Mutating a nanobody against a cyanobacterial peptide-binding protein

The target is a peptide ABC transporter substrate-binding protein from Cyanophyceae, or possibly one domain of it: MSQPDPSSIHLRHSAFLPAAKNPQPTEPAAESRELVQLMVIGSAQGIESTIQNLHLRGFAHINEWSLIMPHSSGKLMRVLTRWVQQQP

The binder is a nanobody that starts as: QVQLQESGGGLVQAGGSLRLSCAASGSLSDGIPAGWYRQAPGKQREFVAISLLIIIQYAGSVKGRFTISRDNAKNTVYLQMNSLEPEDTAVYYCNVYKGRQQYWGQGTQVTVSA

The site lies largely on the target's strands. In the binder's CDR2 loop, Leu52, Leu53 and Ile55 cover target Leu35, Val36, Gln37, Met39 and Met77, while Gln57 reaches target His71 and Ser72. From CDR1, Gly31 meets target Gln37 and Pro33 meets target Met69. Framework residues Tyr37 and Phe47 rest on target Pro70. In CDR3, Tyr97 lies against target Leu67 and Met69, and Arg100 against target Asn63.

Residues are numbered sequentially along each chain, without an antibody numbering scheme. Every structure and binding outcome here comes from computation, not experiment. Each variant is built on, and compared with, the parent sequence, meaning the best design so far.

Binder Gln57 lies against target His71 and Ser72 and hydrogen-bonds to both, including the Ser72 backbone. What does Q57R do? The modelled interaction gets weaker, and the variant has no reliable pose. Arginine is longer than glutamine and its side chain cannot accept hydrogen bonds, so it probably fits this polar spot less well.

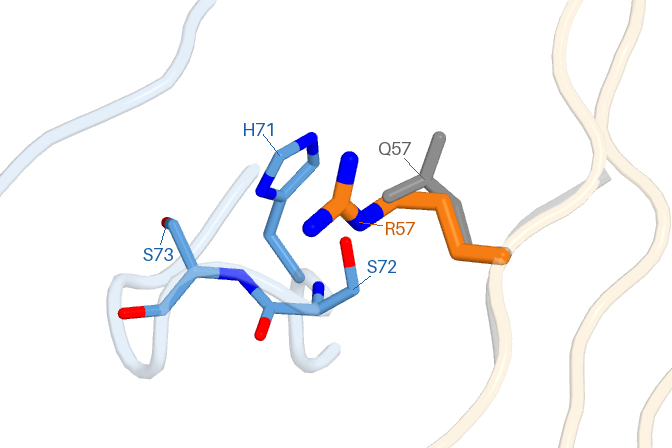
Q57R near target His71, Ser72 and Ser73, with the old side chain in gray, the new one in orange and target residues in blue. Only one of the repeated predictions is pictured each time, with dashes for its possible hydrogen bonds; some don't hold up in repeat predictions, and the text doesn't count them.

Binder Leu52 touches target Met77. What if L52N is paired with Q57L, which replaces the partner of target His71 and Ser72? The pair underperforms in silico and cannot be placed with confidence. One mutation makes a hydrophobic contact polar and the other removes side-chain hydrogen bonding, so either could be responsible.

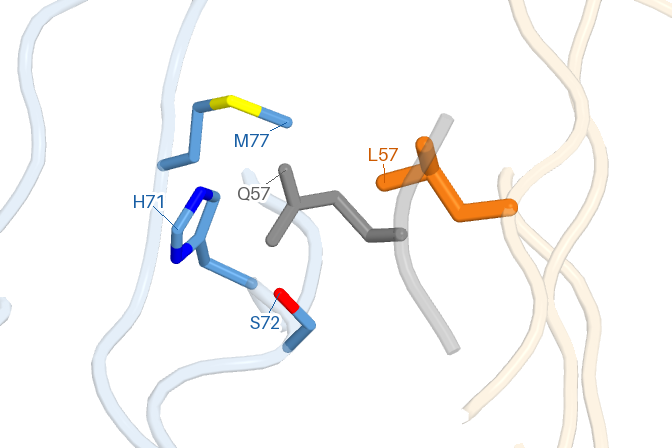
Q57L beside target His71, Ser72 and Met77.

Binder Ile54, in CDR2, makes no steady contact with the target. Does I54N matter? It is predicted to bind worse, with an uncertain pose. The contacts do not explain this, though a hydrophobic side chain here may help shape the loop.

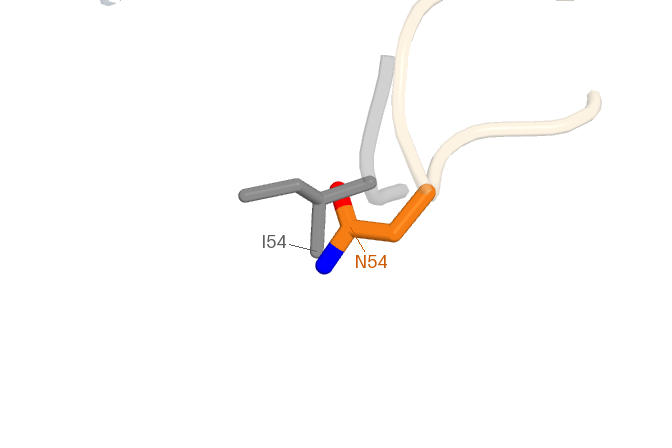
I54N, with no target residue close enough to draw.

Binder Arg100 leans on Asn63 in a target helix, close to the like charge of target Arg78. How does the charge reversal R100E fare? The modelled interaction weakens, and no dependable pose emerges. Glutamate might have attracted Arg78, so charge alone does not seem to decide what suits this position.

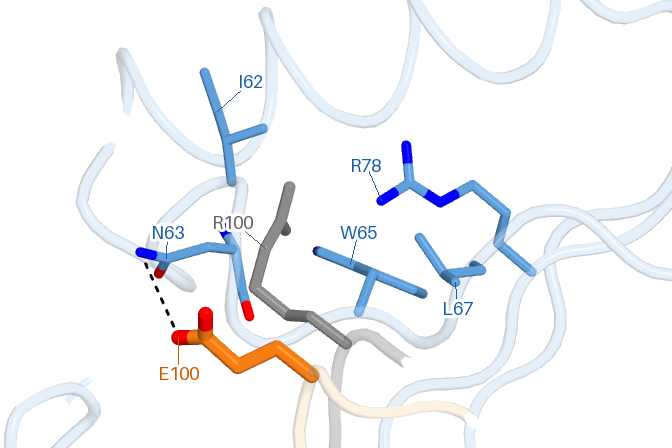
R100E with target Asn63, Leu67 and Arg78.

Binder Gly31 hydrogen-bonds through its backbone to target Gln37. What happens when G31S accompanies R100Y, at the contact with target Asn63? This variant is predicted to bind worse, and its placement is unclear. Serine may restrict CDR1, or tyrosine may fit poorly in CDR3, but the effects cannot be separated.

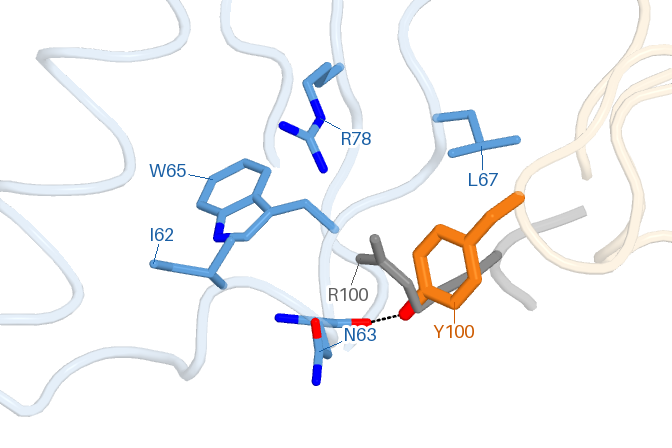
R100Y with target Asn63, Trp65 and Arg78.

What does L52N do alone, replacing only the binder leucine that touches target Met77? It underperforms the parent sequence in silico. There is no trustworthy pose to inspect, but a polar amide is plausibly a poor partner for a methionine-rich surface, where it would shed water and gain little in return.

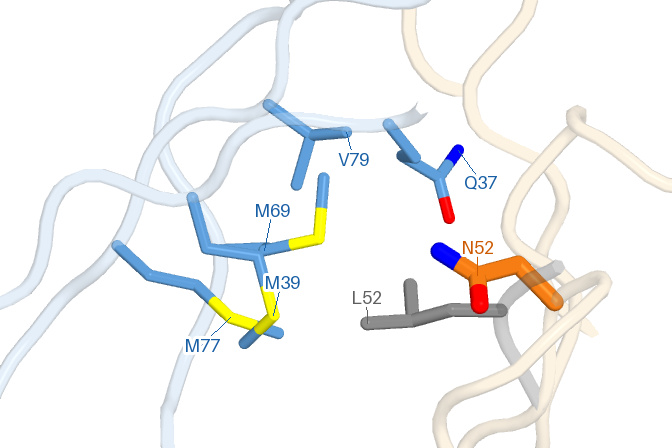
L52N among target Met39, Met69, Met77 and Val79.

Binder Leu53 lies along target Leu35, Val36 and Gln37, and its backbone bonds to Gln37. How does L53I fare together with L52N, at the contact with target Met77? The modelled interaction is weaker than the parent's, and the pose is unresolved. Since L52N is unfavorable alone, this says little about isoleucine at position 53.

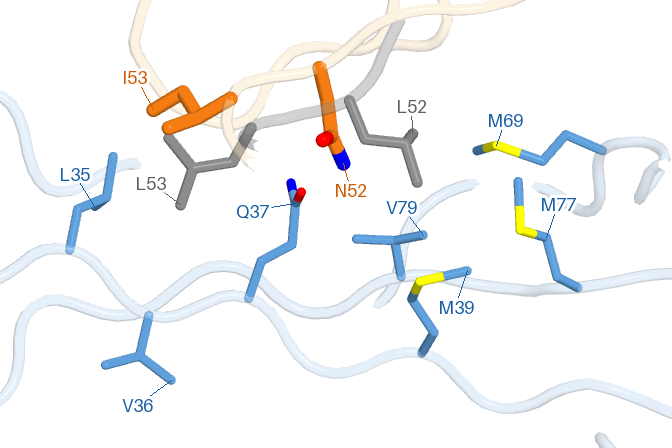
L53I and L52N with target Leu35, Val36, Gln37 and Met77.

Binder Pro33 sits against target Met69. What follows from P33L? Predicted binding gets worse, without a well-defined pose. Leucine is also nonpolar, so the loss may reflect proline's compact shape or its hold on the CDR1 backbone.

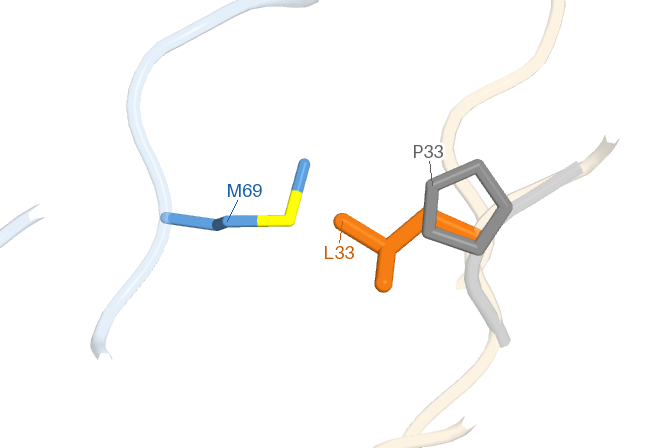
P33L next to target Met69.

Binder Ile50, in CDR2, only grazes target Met69 and Met77, while binder Gly31 bonds to target Gln37. What do G31Q and I50Y do together? They underperform in silico and leave the binding geometry uncertain. Both add bulk, so crowding at either position is possible.

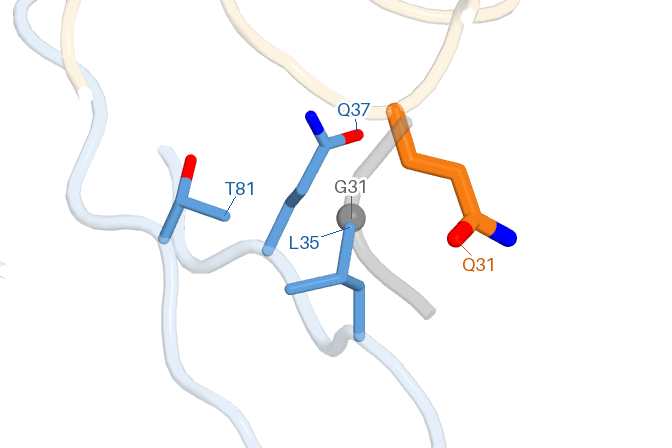
G31Q near target Leu35, Gln37 and Thr81.

Binder Tyr58, in CDR2, just brushes target Ser72. What is the effect of Y58T? Predicted binding is about the same, and the parent sequence stays. Threonine makes the same glancing contact, which suggests that the aromatic ring contributes little to the interface.

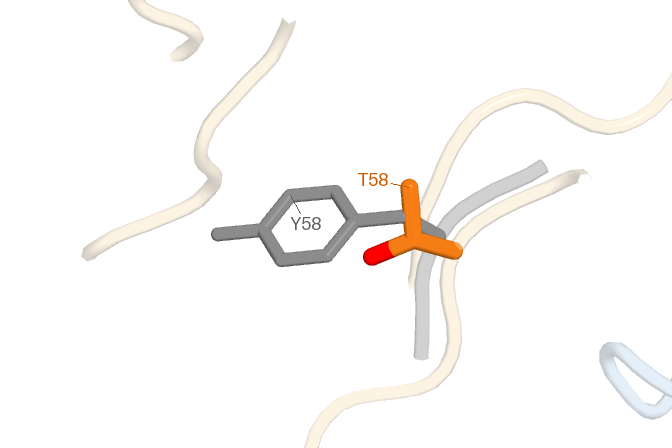
Y58T, with no target residue near enough to show.

What if I54D puts a negative charge in place of binder Ile54, which has no steady target partner? The modelled interaction gets weaker, and no reliable pose results. Contacts again offer no explanation, but aspartate and asparagine together suggest that this part of the loop prefers a hydrophobic residue to a short polar one.

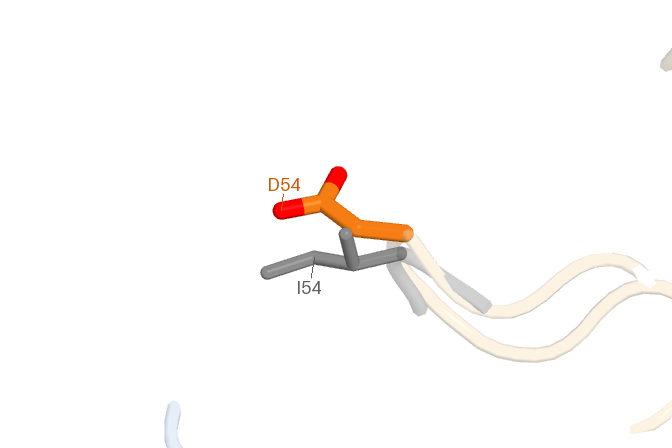
I54D, with no target residue in drawing range.

Binder Gly31 reaches target Gln37 through its backbone. How does adding an aromatic ring with G31F turn out? The variant is predicted to bind worse and lacks a convincing pose. The ring may find too little room, or the loop may need a backbone conformation that glycine adopts more easily.

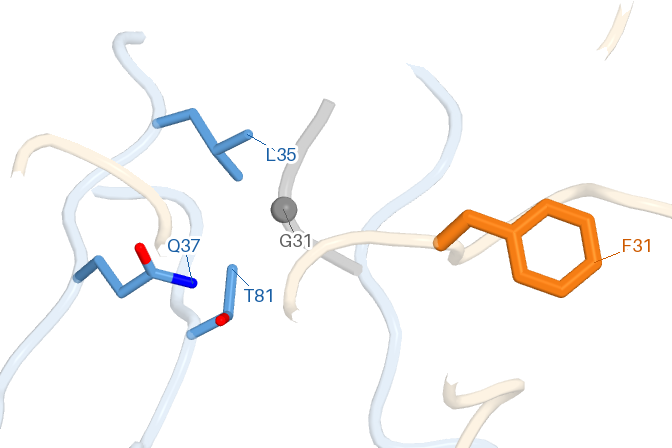
G31F near target Leu35, Gln37 and Thr81.

Binder Arg100 touches target Asn63 and sits near target Arg78. What does R100P do? It outperforms the starting design in silico and becomes the parent sequence. The pose shifts, and Pro100 rests against target Arg12. Relief of charge repulsion may contribute, but glutamate also removed the positive charge and fared worse. Proline's restraint of the CDR3 backbone, or its new contact, is therefore a likelier explanation.

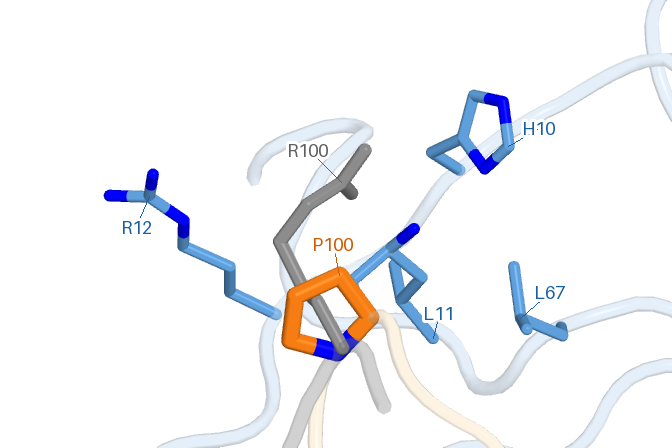
R100P with target His10, Leu11, Arg12 and Leu67.

In this parent, the backbone of binder Gly31 bonds to target Gln37 and Thr81, and binder Leu53 still lies along target Leu35 to Gln37, bonding to the latter. What comes of G31H with L53E? The modelled interaction gets far weaker, with no dependable pose. Histidine may crowd position 31, as phenylalanine perhaps did, and glutamate brings charge to a partly nonpolar strand surface. Either or both could account for the drop.

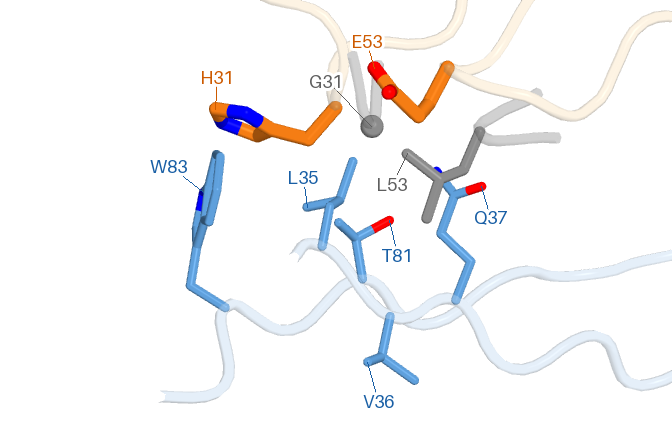
L53E and G31H with target Leu35, Gln37, Thr81 and Trp83.

Binder Ile54 still has no steady target contact. How does I54L compare? It is roughly level in silico and is not carried forward. The pose shifts, and Leu54 finds no steady partner either. Binder Tyr37 leaves target Pro70, and binder Gln57 loses its hydrogen bond to target His71 and its packing against Ser72. The contacts do not explain why these losses cost so little, but the result fits a preference for hydrophobic residues at position 54.

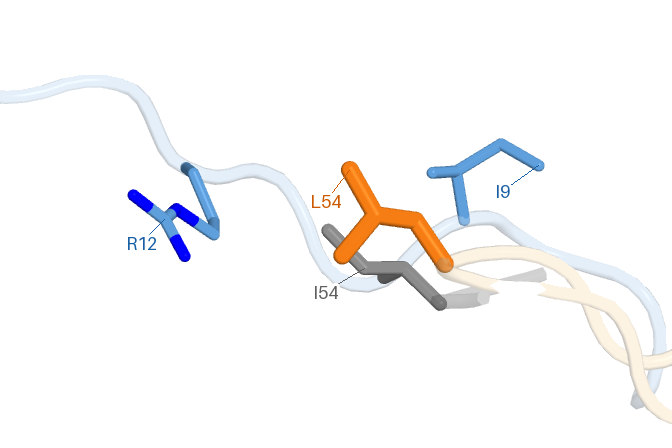
I54L with target Ile9 and Arg12.

Binder Leu53 covers target Leu35, Val36 and Gln37 and makes a backbone bond to Gln37. What happens with L53P? It is predicted to bind worse. In a shifted pose, Pro53 only skims Gln37, while binder Leu52 gains a backbone bond to that residue and binder Ile54 settles against it. Proline lacks both leucine's reach and a backbone NH, and the substitute contacts apparently do not make up for the lost ones.

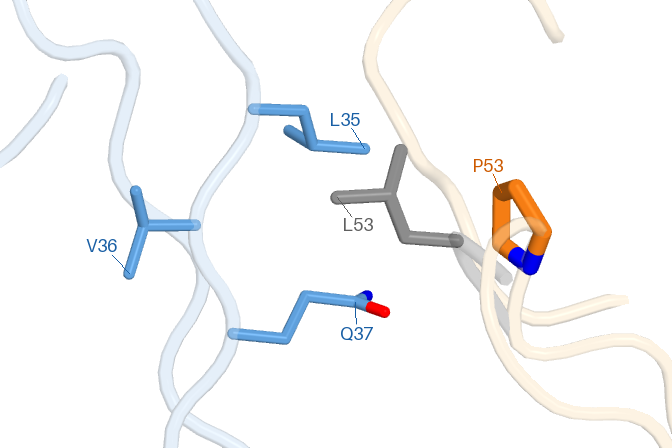
L53P beside target Leu35, Val36 and Gln37.

Binder Leu52 rests on target Met77. What does L52F change? The modelled interaction gets far stronger, and L52F joins R100P in the parent sequence. The pose shifts, with Phe52 lying against target Met69 and Val79. The backbone bond to target Gln37 passes from binder Leu53 to Ile54, and both Ile54 and Ile55 now press against Gln37. The broad ring probably fills the hydrophobic patch better and reseats CDR2 along the strand, a reading that also fits the loss with polar asparagine.

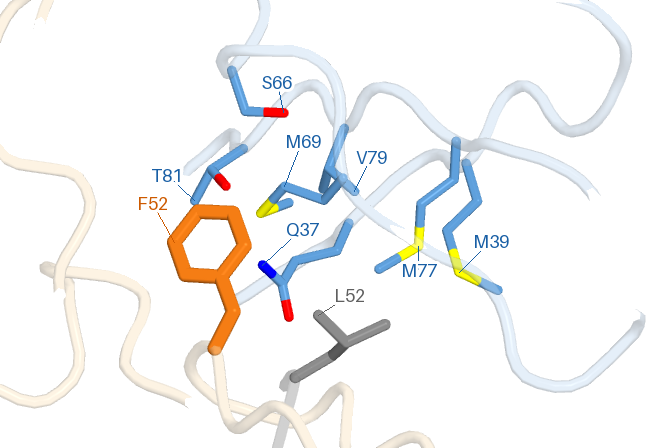
L52F among target Gln37, Met39, Met69, Met77 and Val79.

Binder Ile50 now touches target Met69, and Gly99 in CDR3 makes only faint contact with target Leu67. How do I50L and G99R fare together? The pair is predicted to bind better, and both enter the parent sequence. Leu50 keeps the Met69 contact, while Arg99 lies against target Asn63 and Leu67 and hydrogen-bonds to the backbone of target Asn63 and Trp65. The gain comes even though Arg99 is near the like charge of target Arg78 and binder Ile55 loses contact with target Met77. The new bonds are a plausible cause, but neither mutation is tested alone.

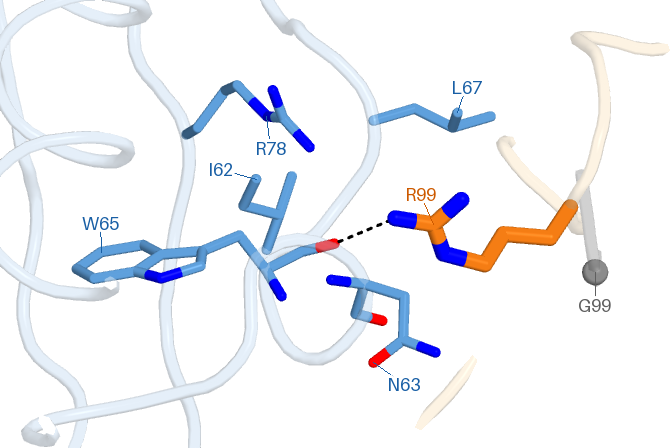
G99R with target Asn63, Trp65, Leu67 and Arg78.

Binder Ile54 now lies against target Gln37 and bonds to it through the backbone. What does I54L do in this setting? The modelled interaction is essentially unchanged, so the parent keeps isoleucine. Leu54 preserves those contacts and also touches target Leu35. Either side chain seems able to support a bond made by the backbone.

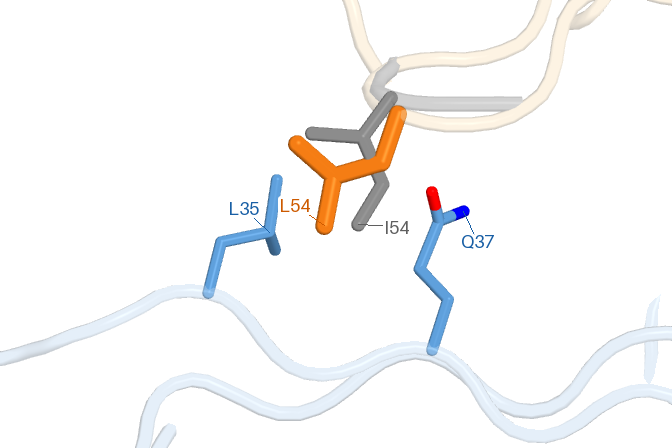
I54L beside target Leu35 and Gln37.

The best design carries I50L, L52F, G99R and R100P, has a confidently modelled interface, and is predicted to bind far better than the start: QVQLQESGGGLVQAGGSLRLSCAASGSLSDGIPAGWYRQAPGKQREFVALSFLIIIQYAGSVKGRFTISRDNAKNTVYLQMNSLEPEDTAVYYCNVYKRPQQYWGQGTQVTVSA

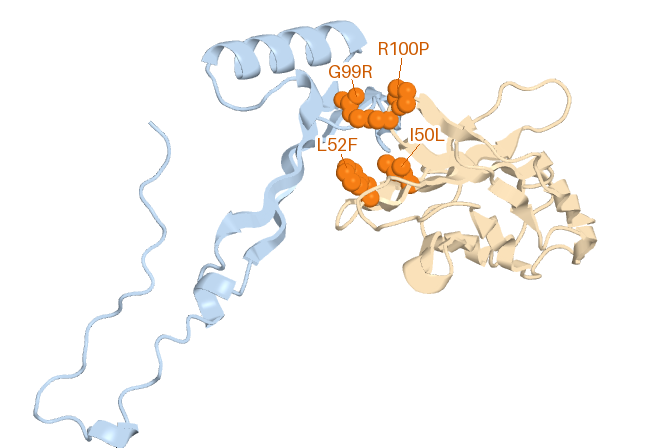
The whole final complex, with the target in pale blue, the binder in pale orange and the side chains that differ from the start as orange spheres.

For this target, the predictions favor hydrophobic cover over the strands, with hydrogen bonds around it. The clearest gain comes from an aromatic residue at binder position 52, against target Met69 and Val79. Binder Pro33, Leu50 and Tyr97 also gather on Met69, and binder Tyr37 and Phe47 rest on target Pro70. Nonpolar residues at binder positions 53 to 55 follow the target strand around Gln37, with isoleucine or leucine at 54 supplying a backbone bond.

Among polar contacts, the predictions favor keeping binder Gln57 against target His71 and Ser72. In CDR3 they favor proline at 100, perhaps for loop shape, and Arg99 reaching the backbone of target Asn63 and Trp65, though its benefit is seen only together with Leu50. They argue against short polar residues at binder positions 52 and 54, proline at 53, leucine at 33, arginine at 57 and a bulky ring in place of Gly31. They also argue against glutamate at 100, even with a target arginine nearby.